# Substitutions in a nanobody against a PilZ domain protein

The target is a PilZ domain-containing protein from Halalkalibacter: MLKRYNRNESFRYEFGQPIKCDIYYEQITDGDRKIKSNAQTGAVINMSPKGLQIHLSTDFLEQNRVKEIECQVKLSSEDILTLNGQIVWRKAYLNGYLYGVFLGDENMEQVIIQELKKYSKSLLNQ

The starting binder is a nanobody: EVQLVESGGGVVQPGGSLRLSCVASRIIVSENAMAWYRQTPGNQRDWLATIVDDGELYYADSVKGRFTVSRDNAKNTVYLQMNSLRPEDTALYYCRDFNGDYWGQGTLVTVSS

Backbone model:
Amino acid sequence: MLKRYNRNESFRYEFGQPIKCDIYYEQITDGDRKIKSNAQTGAVINMSPKGLQIHLSTDFLEQNRVKEIECQVKLSSEDILTLNGQIVWRKAYLNGYLYGVFLGDENMEQVIIQELKKYSKSLLNQ
Amino acid sequence: EVQLVESGGGVVQPGGSLRLSCVASRIIVSENAMAWYRQTPGNQRDWLATIVDDGELYYADSVKGRFTVSRDNAKNTVYLQMNSLRPEDTALYYCRDFNGDYWGQGTLVTVSS
């Protein structure tokens, strides 16, 4: 279901089917060097300009005390949307865990809106 | 329409305490992940604390041990108890319903020496 965008209100787009995503986080090596983790597969349940709800089948983010993630998701066949966010809650779910992710980069809000518009239009062509 | 109304902001000396309230309408706070954020001019909003519908609590490291989030389901209200306040806690404080992604208009907290 597609919600109408409002200027001063956030809205949340609920996907009819969860969208596959790749989750990355920073690791610190023995030499105090920062590296990007391997991709962990997850699913985006819903998205707004300021937030994600994602599902993971394992609790690896909590186990590794991860505070911030990079989420890569393809809403259309042409573009990978790269979203950086902060984990702000976690909830046990039947087949894994749900995570609330705050998207704090205000510059990305319009990008998210445009990608959701593209996605919504792509559903009409199916 | 969903409304979140923050209150309880004000001017307080360093070391002082304040309790912020967020009264919700058209959503039930005990069925949603409710959170507090703050913002200073020219900066992005900072997450502070979340109370999940199952009662689990989450805090940013910067406020852990000083701030406590809670709720009163009968009043449909979420609270942020802020203790040991510091000048860097000066900000506009927002309540958020994460699930619906609704925000309040904010309540100003000023911590001045």

The site centers on the target strands carrying Gln86 to Lys91 and Gly100 to Phe102, where Val88, Trp89 and Phe102 offer a hydrophobic surface. Around it lie the target's basic residues Arg12, Lys50, Lys67, Arg90 and Lys91. The nanobody approaches with its CDRs and part of its framework. Numbering runs sequentially along each chain and follows no antibody scheme.

All structures and outcomes here are computed predictions, not experimental measurements. Each design makes one substitution in the template, meaning the best design so far.

## Tyr102Val

The binder's Tyr102, in CDR3, has no steady contact with the target. If it becomes valine, binding is likely to be poorer.

The variant has no reliable pose, and the contacts do not explain why. The aromatic ring may help support CDR3 itself.

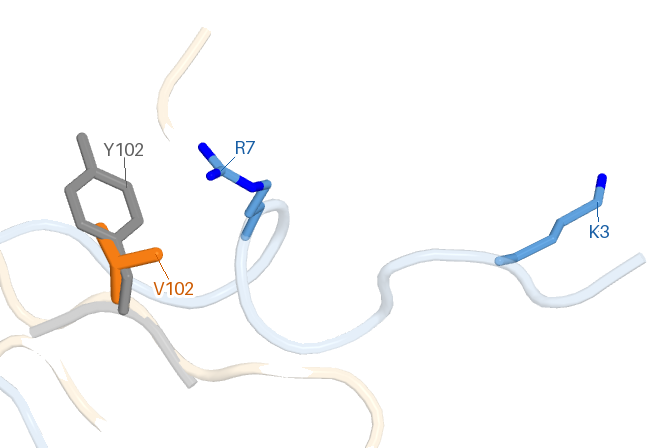
Tyr102Val is shown with target Lys3 and Arg7, with the old side chain in gray, the new one in orange and target residues in blue. Throughout, dashed lines are the polar contacts of just the one model drawn; the text counts only contacts that most of the models share.

## Asp53Gly

Asp53, in CDR2, forms a salt bridge with target Lys91. Against the template, Asp53Gly likely loses on binding by a wide margin.

No convincing complex emerges. Glycine removes the carboxylate and loosens the backbone, and either could be costly.

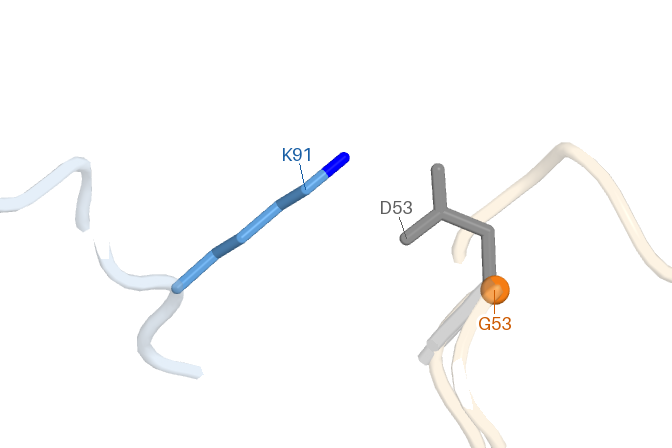
Asp53Gly is shown with target Lys91, the variant laid onto the template's pose.

## Phe98Tyr

Phe98, in CDR3, lies against target Leu52, Val88, Trp89, Gly100 and Val101, while its backbone hydrogen-bonds to Arg12. Variant Phe98Tyr is predicted to be a severely compromised binder.

It cannot be placed with confidence. The only addition is a hydroxyl, so I suspect this hydrophobic recess has neither room nor a partner for it.

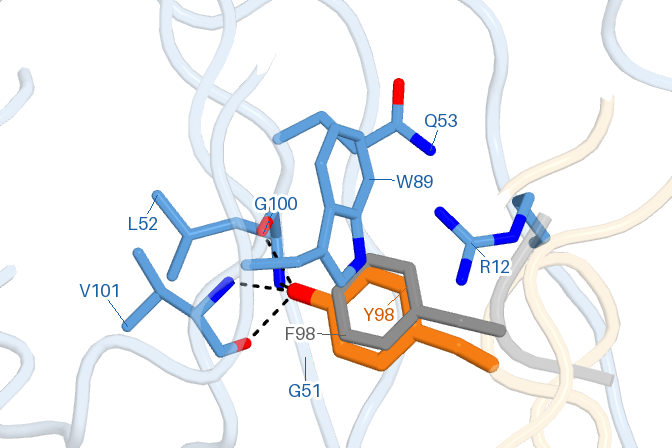
Phe98Tyr is shown among target Arg12, Gly51, Leu52, Gln53, Trp89, Gly100 and Val101.

## Thr50Met

Thr50, in CDR2, hydrogen-bonds to the backbone of target Val88 and rests against Trp89. Methionine, when placed here, shifts predicted binding very unfavorably.

The pose becomes uncertain. Methionine cannot reproduce the hydroxyl's bond, and it is probably too long for a position so close to the target strand.

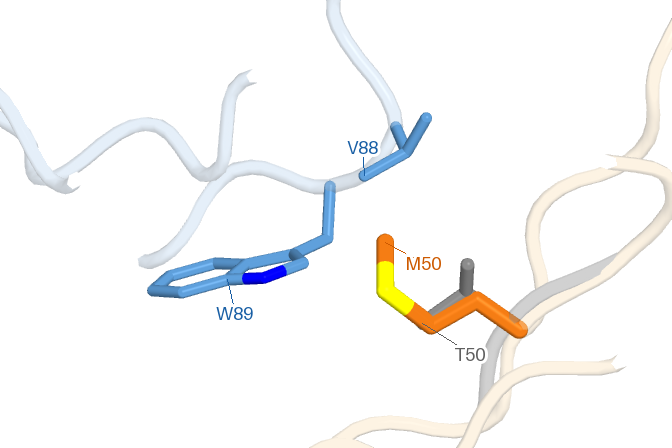
Thr50Met is shown with target Val88 and Trp89, the variant laid onto the template's pose.

## Thr50Tyr

The same threonine, with its contacts to target Val88 and Trp89, now becomes tyrosine. With this substitution, binding is likely to be far poorer.

Again there is no dependable pose. Tyrosine has a hydroxyl, but at the far end of a bulky ring, presumably well past where the target backbone could use it.

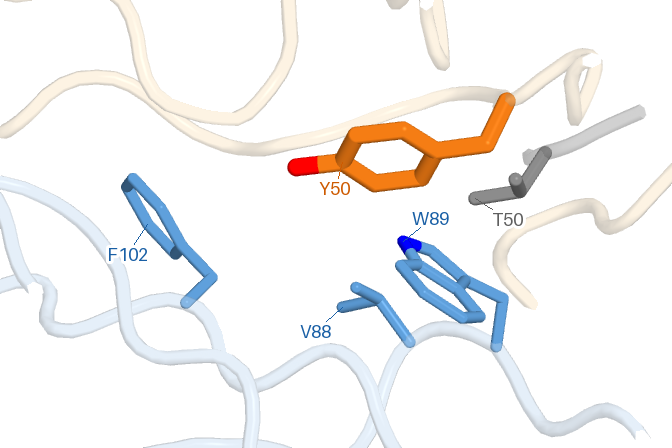
Thr50Tyr is shown with target Val88, Trp89 and Phe102.

## Tyr58Phe

Tyr58, in CDR2, packs against target Trp89 and Arg90 and hydrogen-bonds to the Arg90 backbone. Against the template, Tyr58Phe likely wins on binding.

Phenylalanine keeps both packing contacts and gives up the hydrogen bond. The ring seems to be the useful part, and the hydroxyl's bond may not have repaid the cost of shedding its water. Phe58 is carried forward.

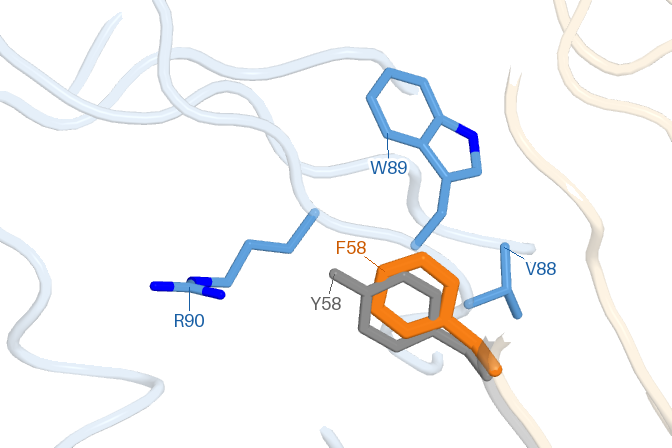
Tyr58Phe is shown with target Val88, Trp89 and Arg90.

## Asn99Tyr

Asn99, in CDR3, hydrogen-bonds to target Arg12 through its own backbone. Variant Asn99Tyr behaves in the prediction as a weaker binder.

The tyrosine lies against target Arg12 and Asn46 and hydrogen-bonds to Gln53. Elsewhere, binder Arg45 pairs with target Glu106, Phe58 reaches Val88, and Phe98 reaches Gly51. However, the backbone bonds from binder positions 98 and 99 to Arg12 are lost, and Arg96 leaves both its bond to target Lys50 and its place beside Arg12. The ring probably displaces CDR3, and the new contacts do not appear to compensate.

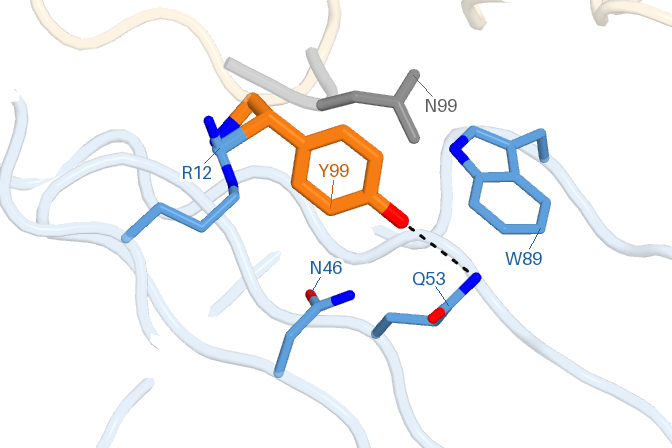
Asn99Tyr is shown with target Arg12, Asn46, Gln53 and Trp89, the old binder laid onto the new pose.

## Tyr102Trp

Binder Tyr102 still has no consistent partner on the target. Tryptophan, when placed here, leaves predicted binding about where it was.

The indole only grazes target Lys50, and the pose shifts. Binder Arg45 gains a salt bridge to target Glu106, while Phe58 meets Val88 and Asn99 meets Arg12. In exchange, binder Arg96 loses its bond to Lys50 and Asp101 leaves Ser48. These changes seem to cancel. Considering valine too, the position may prefer a large aromatic. The template keeps tyrosine.

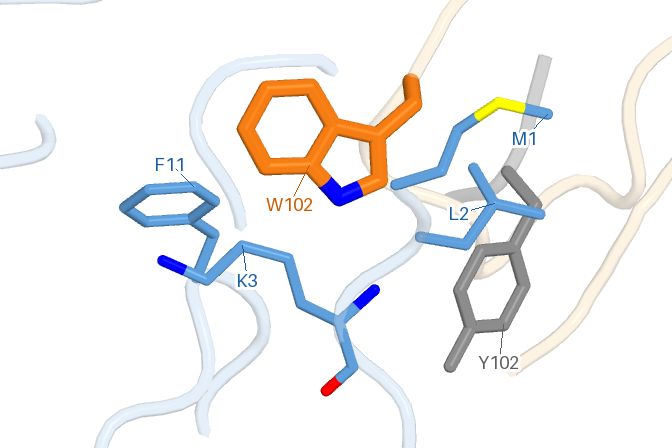
Tyr102Trp is shown with target Met1, Leu2, Lys3 and Phe11, the old binder laid onto the new pose.

## Asp53Gln

Here Asp53, the salt-bridge partner of target Lys91, becomes a longer, neutral amide. If this substitution is made, binding is likely to be much poorer.

The variant finds no settled pose. Glutamine can still hydrogen-bond and lacks glycine's backbone freedom, which points to the missing charge as the shared problem.

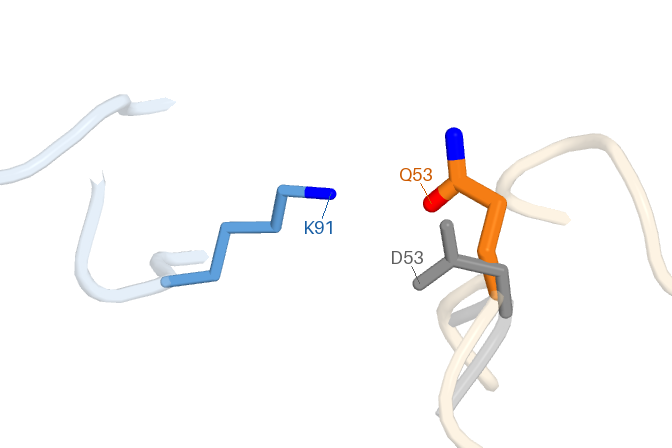
Asp53Gln is shown with target Lys91.

## Asp53Tyr

Tyrosine now replaces the aspartate that pairs with target Lys91. Against the template, Asp53Tyr likely loses heavily on binding.

Its placement is also unreliable. An aromatic ring can interact favorably with lysine, but apparently not enough here. Small, polar and aromatic replacements all fare alike, suggesting a need for the carboxylate.

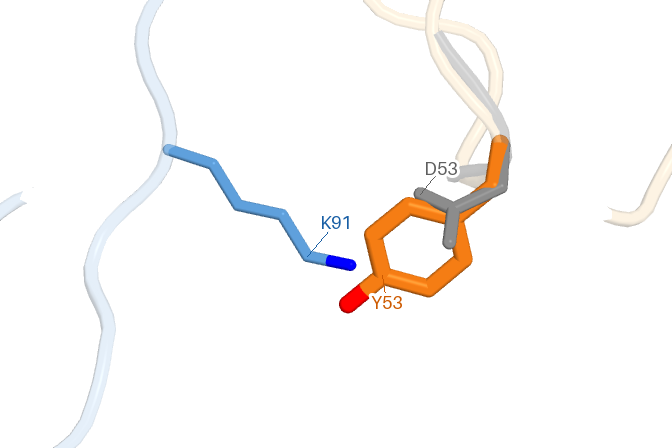
Asp53Tyr is shown with target Lys91, the variant laid onto the template's pose.

## Arg96Thr

Arg96, at the base of CDR3, hydrogen-bonds to the backbone of target Lys50 but sits near the like charge of Arg12. Variant Arg96Thr is predicted to be a much weaker binder.

Threonine makes no lasting contact, the pose moves, and binder Phe98 loses its backbone bond to Arg12. The arginine's long reach probably positions CDR3, and that seems to outweigh any repulsion.

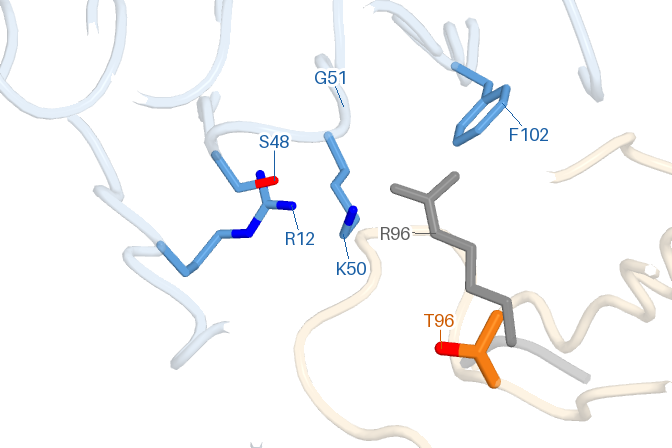
Arg96Thr is shown with target Arg12, Ser48, Lys50, Gly51 and Phe102.

## Asn99Asp

Binder Asn99 contacts the target through its backbone bond to Arg12. Aspartate, when placed here, shifts predicted binding favorably.

The backbone bond remains, and no new salt bridge appears, so the contacts alone do not explain the gain. Unlike tyrosine, aspartate preserves asparagine's size, and its negative charge plausibly suits the neighborhood of target Arg12 and binder Arg96. Asp99 joins Phe58 in the template.

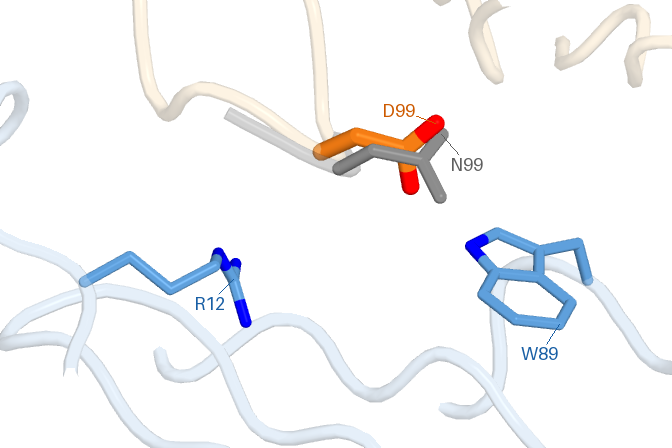
Asn99Asp is shown with target Arg12 and Trp89.

## Gly100Asn

The binder's Gly100, in CDR3, just brushes target Ser10. If it becomes asparagine, binding is likely to be comparable.

The new residue hydrogen-bonds to Ser10 through its backbone. A bond at the rim, competing with water, may be worth little. The template keeps glycine.

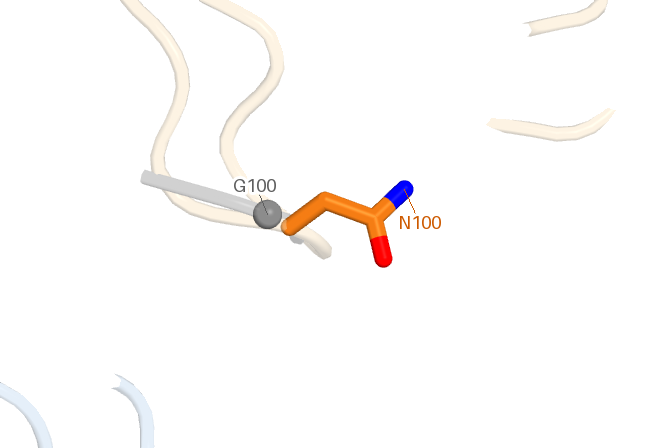
Gly100Asn is shown with no target residue close enough to be drawn.

## Ala33Trp

Ala33, in CDR1, sets its methyl group against target Trp89. Against the template, Ala33Trp likely loses on binding, and by a lot.

No credible pose is found. Binder Thr50, Val52, Phe58 and Phe98 already surround Trp89, so there is probably no space for a second indole.

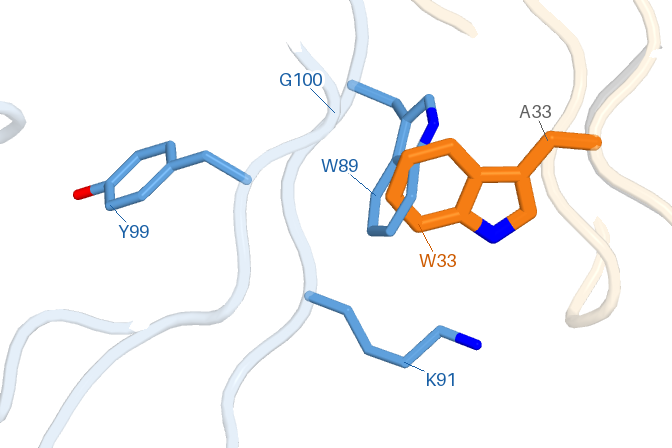
Ala33Trp is shown with target Trp89, Lys91, Tyr99 and Gly100, the variant laid onto the template's pose.

## Asp101Asn

Asp101, in CDR3, touches target Ser48 and hydrogen-bonds to it. Variant Asp101Asn behaves in the prediction as a badly compromised binder.

Asparagine still touches Ser48, but the hydrogen bond is gone. Binder Phe98 also loses its backbone bond to target Arg12, and Arg96 no longer sits near that arginine. Since the shape hardly changes, the carboxylate probably matters both as an acceptor and in organizing the loop among positive charges.

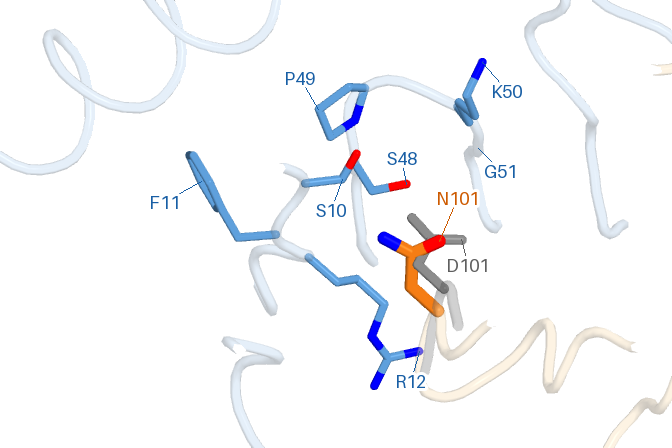
Asp101Asn is shown with target Ser10, Phe11, Arg12, Ser48, Pro49, Lys50 and Gly51.

## Glu56Gly

In the current template, Glu56 of CDR2 forms a salt bridge with target Arg90. Glycine, when placed here, leaves predicted binding essentially unchanged.

The position loses steady contact with the target. This pair of long, flexible side chains may be exposed enough to contribute little, in contrast to the pair at binder Asp53. Glu56 stays in the template.

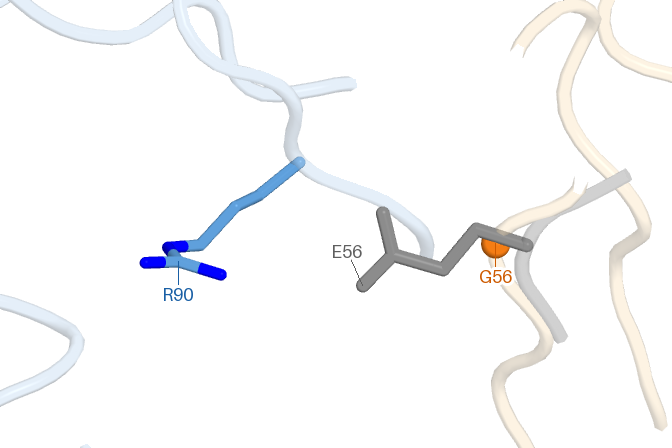
Glu56Gly is shown with target Arg90.

## Thr50Ile

Binder Thr50 bonds to the backbone of target Val88 and lies against Trp89. If it becomes isoleucine, binding is likely to be far poorer.

The complex has no trustworthy pose. Isoleucine keeps threonine's branching, so that feature is not enough. Like methionine and tyrosine, it adds bulk and removes the close-in hydroxyl, and these designs cannot separate the two effects.

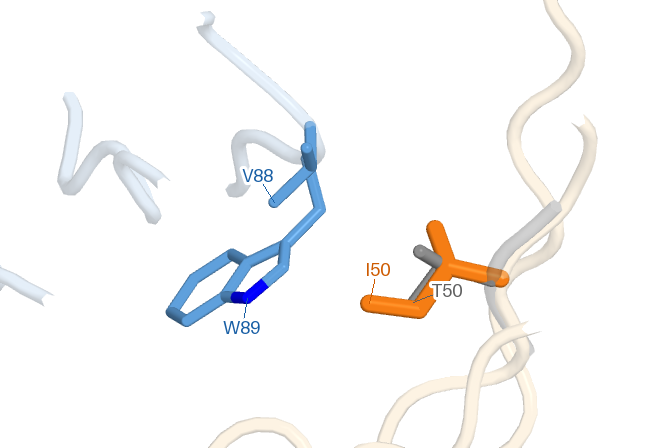
Thr50Ile is shown with target Val88 and Trp89.

## What the target wants from a binder

The best design overall is Tyr58Phe/Asn99Asp: EVQLVESGGGVVQPGGSLRLSCVASRIIVSENAMAWYRQTPGNQRDWLATIVDDGELFYADSVKGRFTVSRDNAKNTVYLQMNSLRPEDTALYYCRDFDGDYWGQGTLVTVSS

It is predicted to bind far better than the starting nanobody, although the modelled interface is only moderately confident.

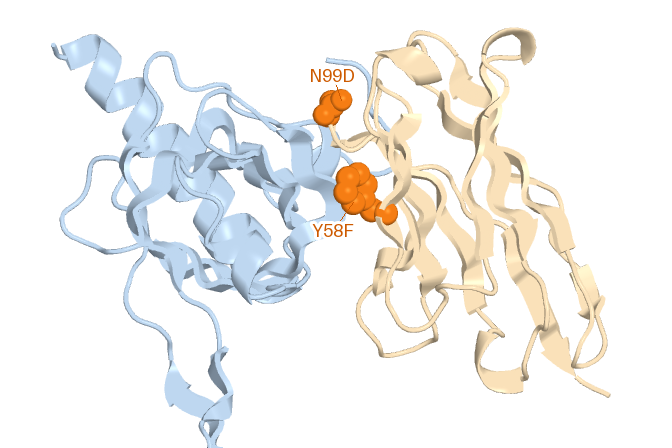
The whole final complex is shown with the target in pale blue, the binder in pale orange and the side chains that differ from the start as orange spheres.

The predictions favor a close fit around target Val88 and Trp89. On the binder, that means phenylalanine rather than tyrosine at 58 and 98, a small residue at 33, and threonine at 50 to meet the Val88 backbone. Binder Val52 adds to this patch, while framework Trp47 covers target Gln86 and Val88, and Tyr37 and Trp103 cover target Phe102. Those supporting positions are untested.

Around the core, the predictions favor short acidic side chains on the binder: Asp53 for target Lys91, Asp101 for Ser48, and Asp99 near Arg12. They also favor keeping Arg96, despite its charge, and the backbone bonds from CDR3 to Arg12. Binder positions 56 and 100 appear more forgiving, and 102 accepts either tyrosine or tryptophan.

The changes to avoid are extra bulk at binder 33, 50, 98 or 99, loss of charge at 53 or 101, and shortening at 96 or 102. Extra contacts alone do not improve predicted binding here, and both gains come from small chemical changes that nearly preserve the side chain's shape.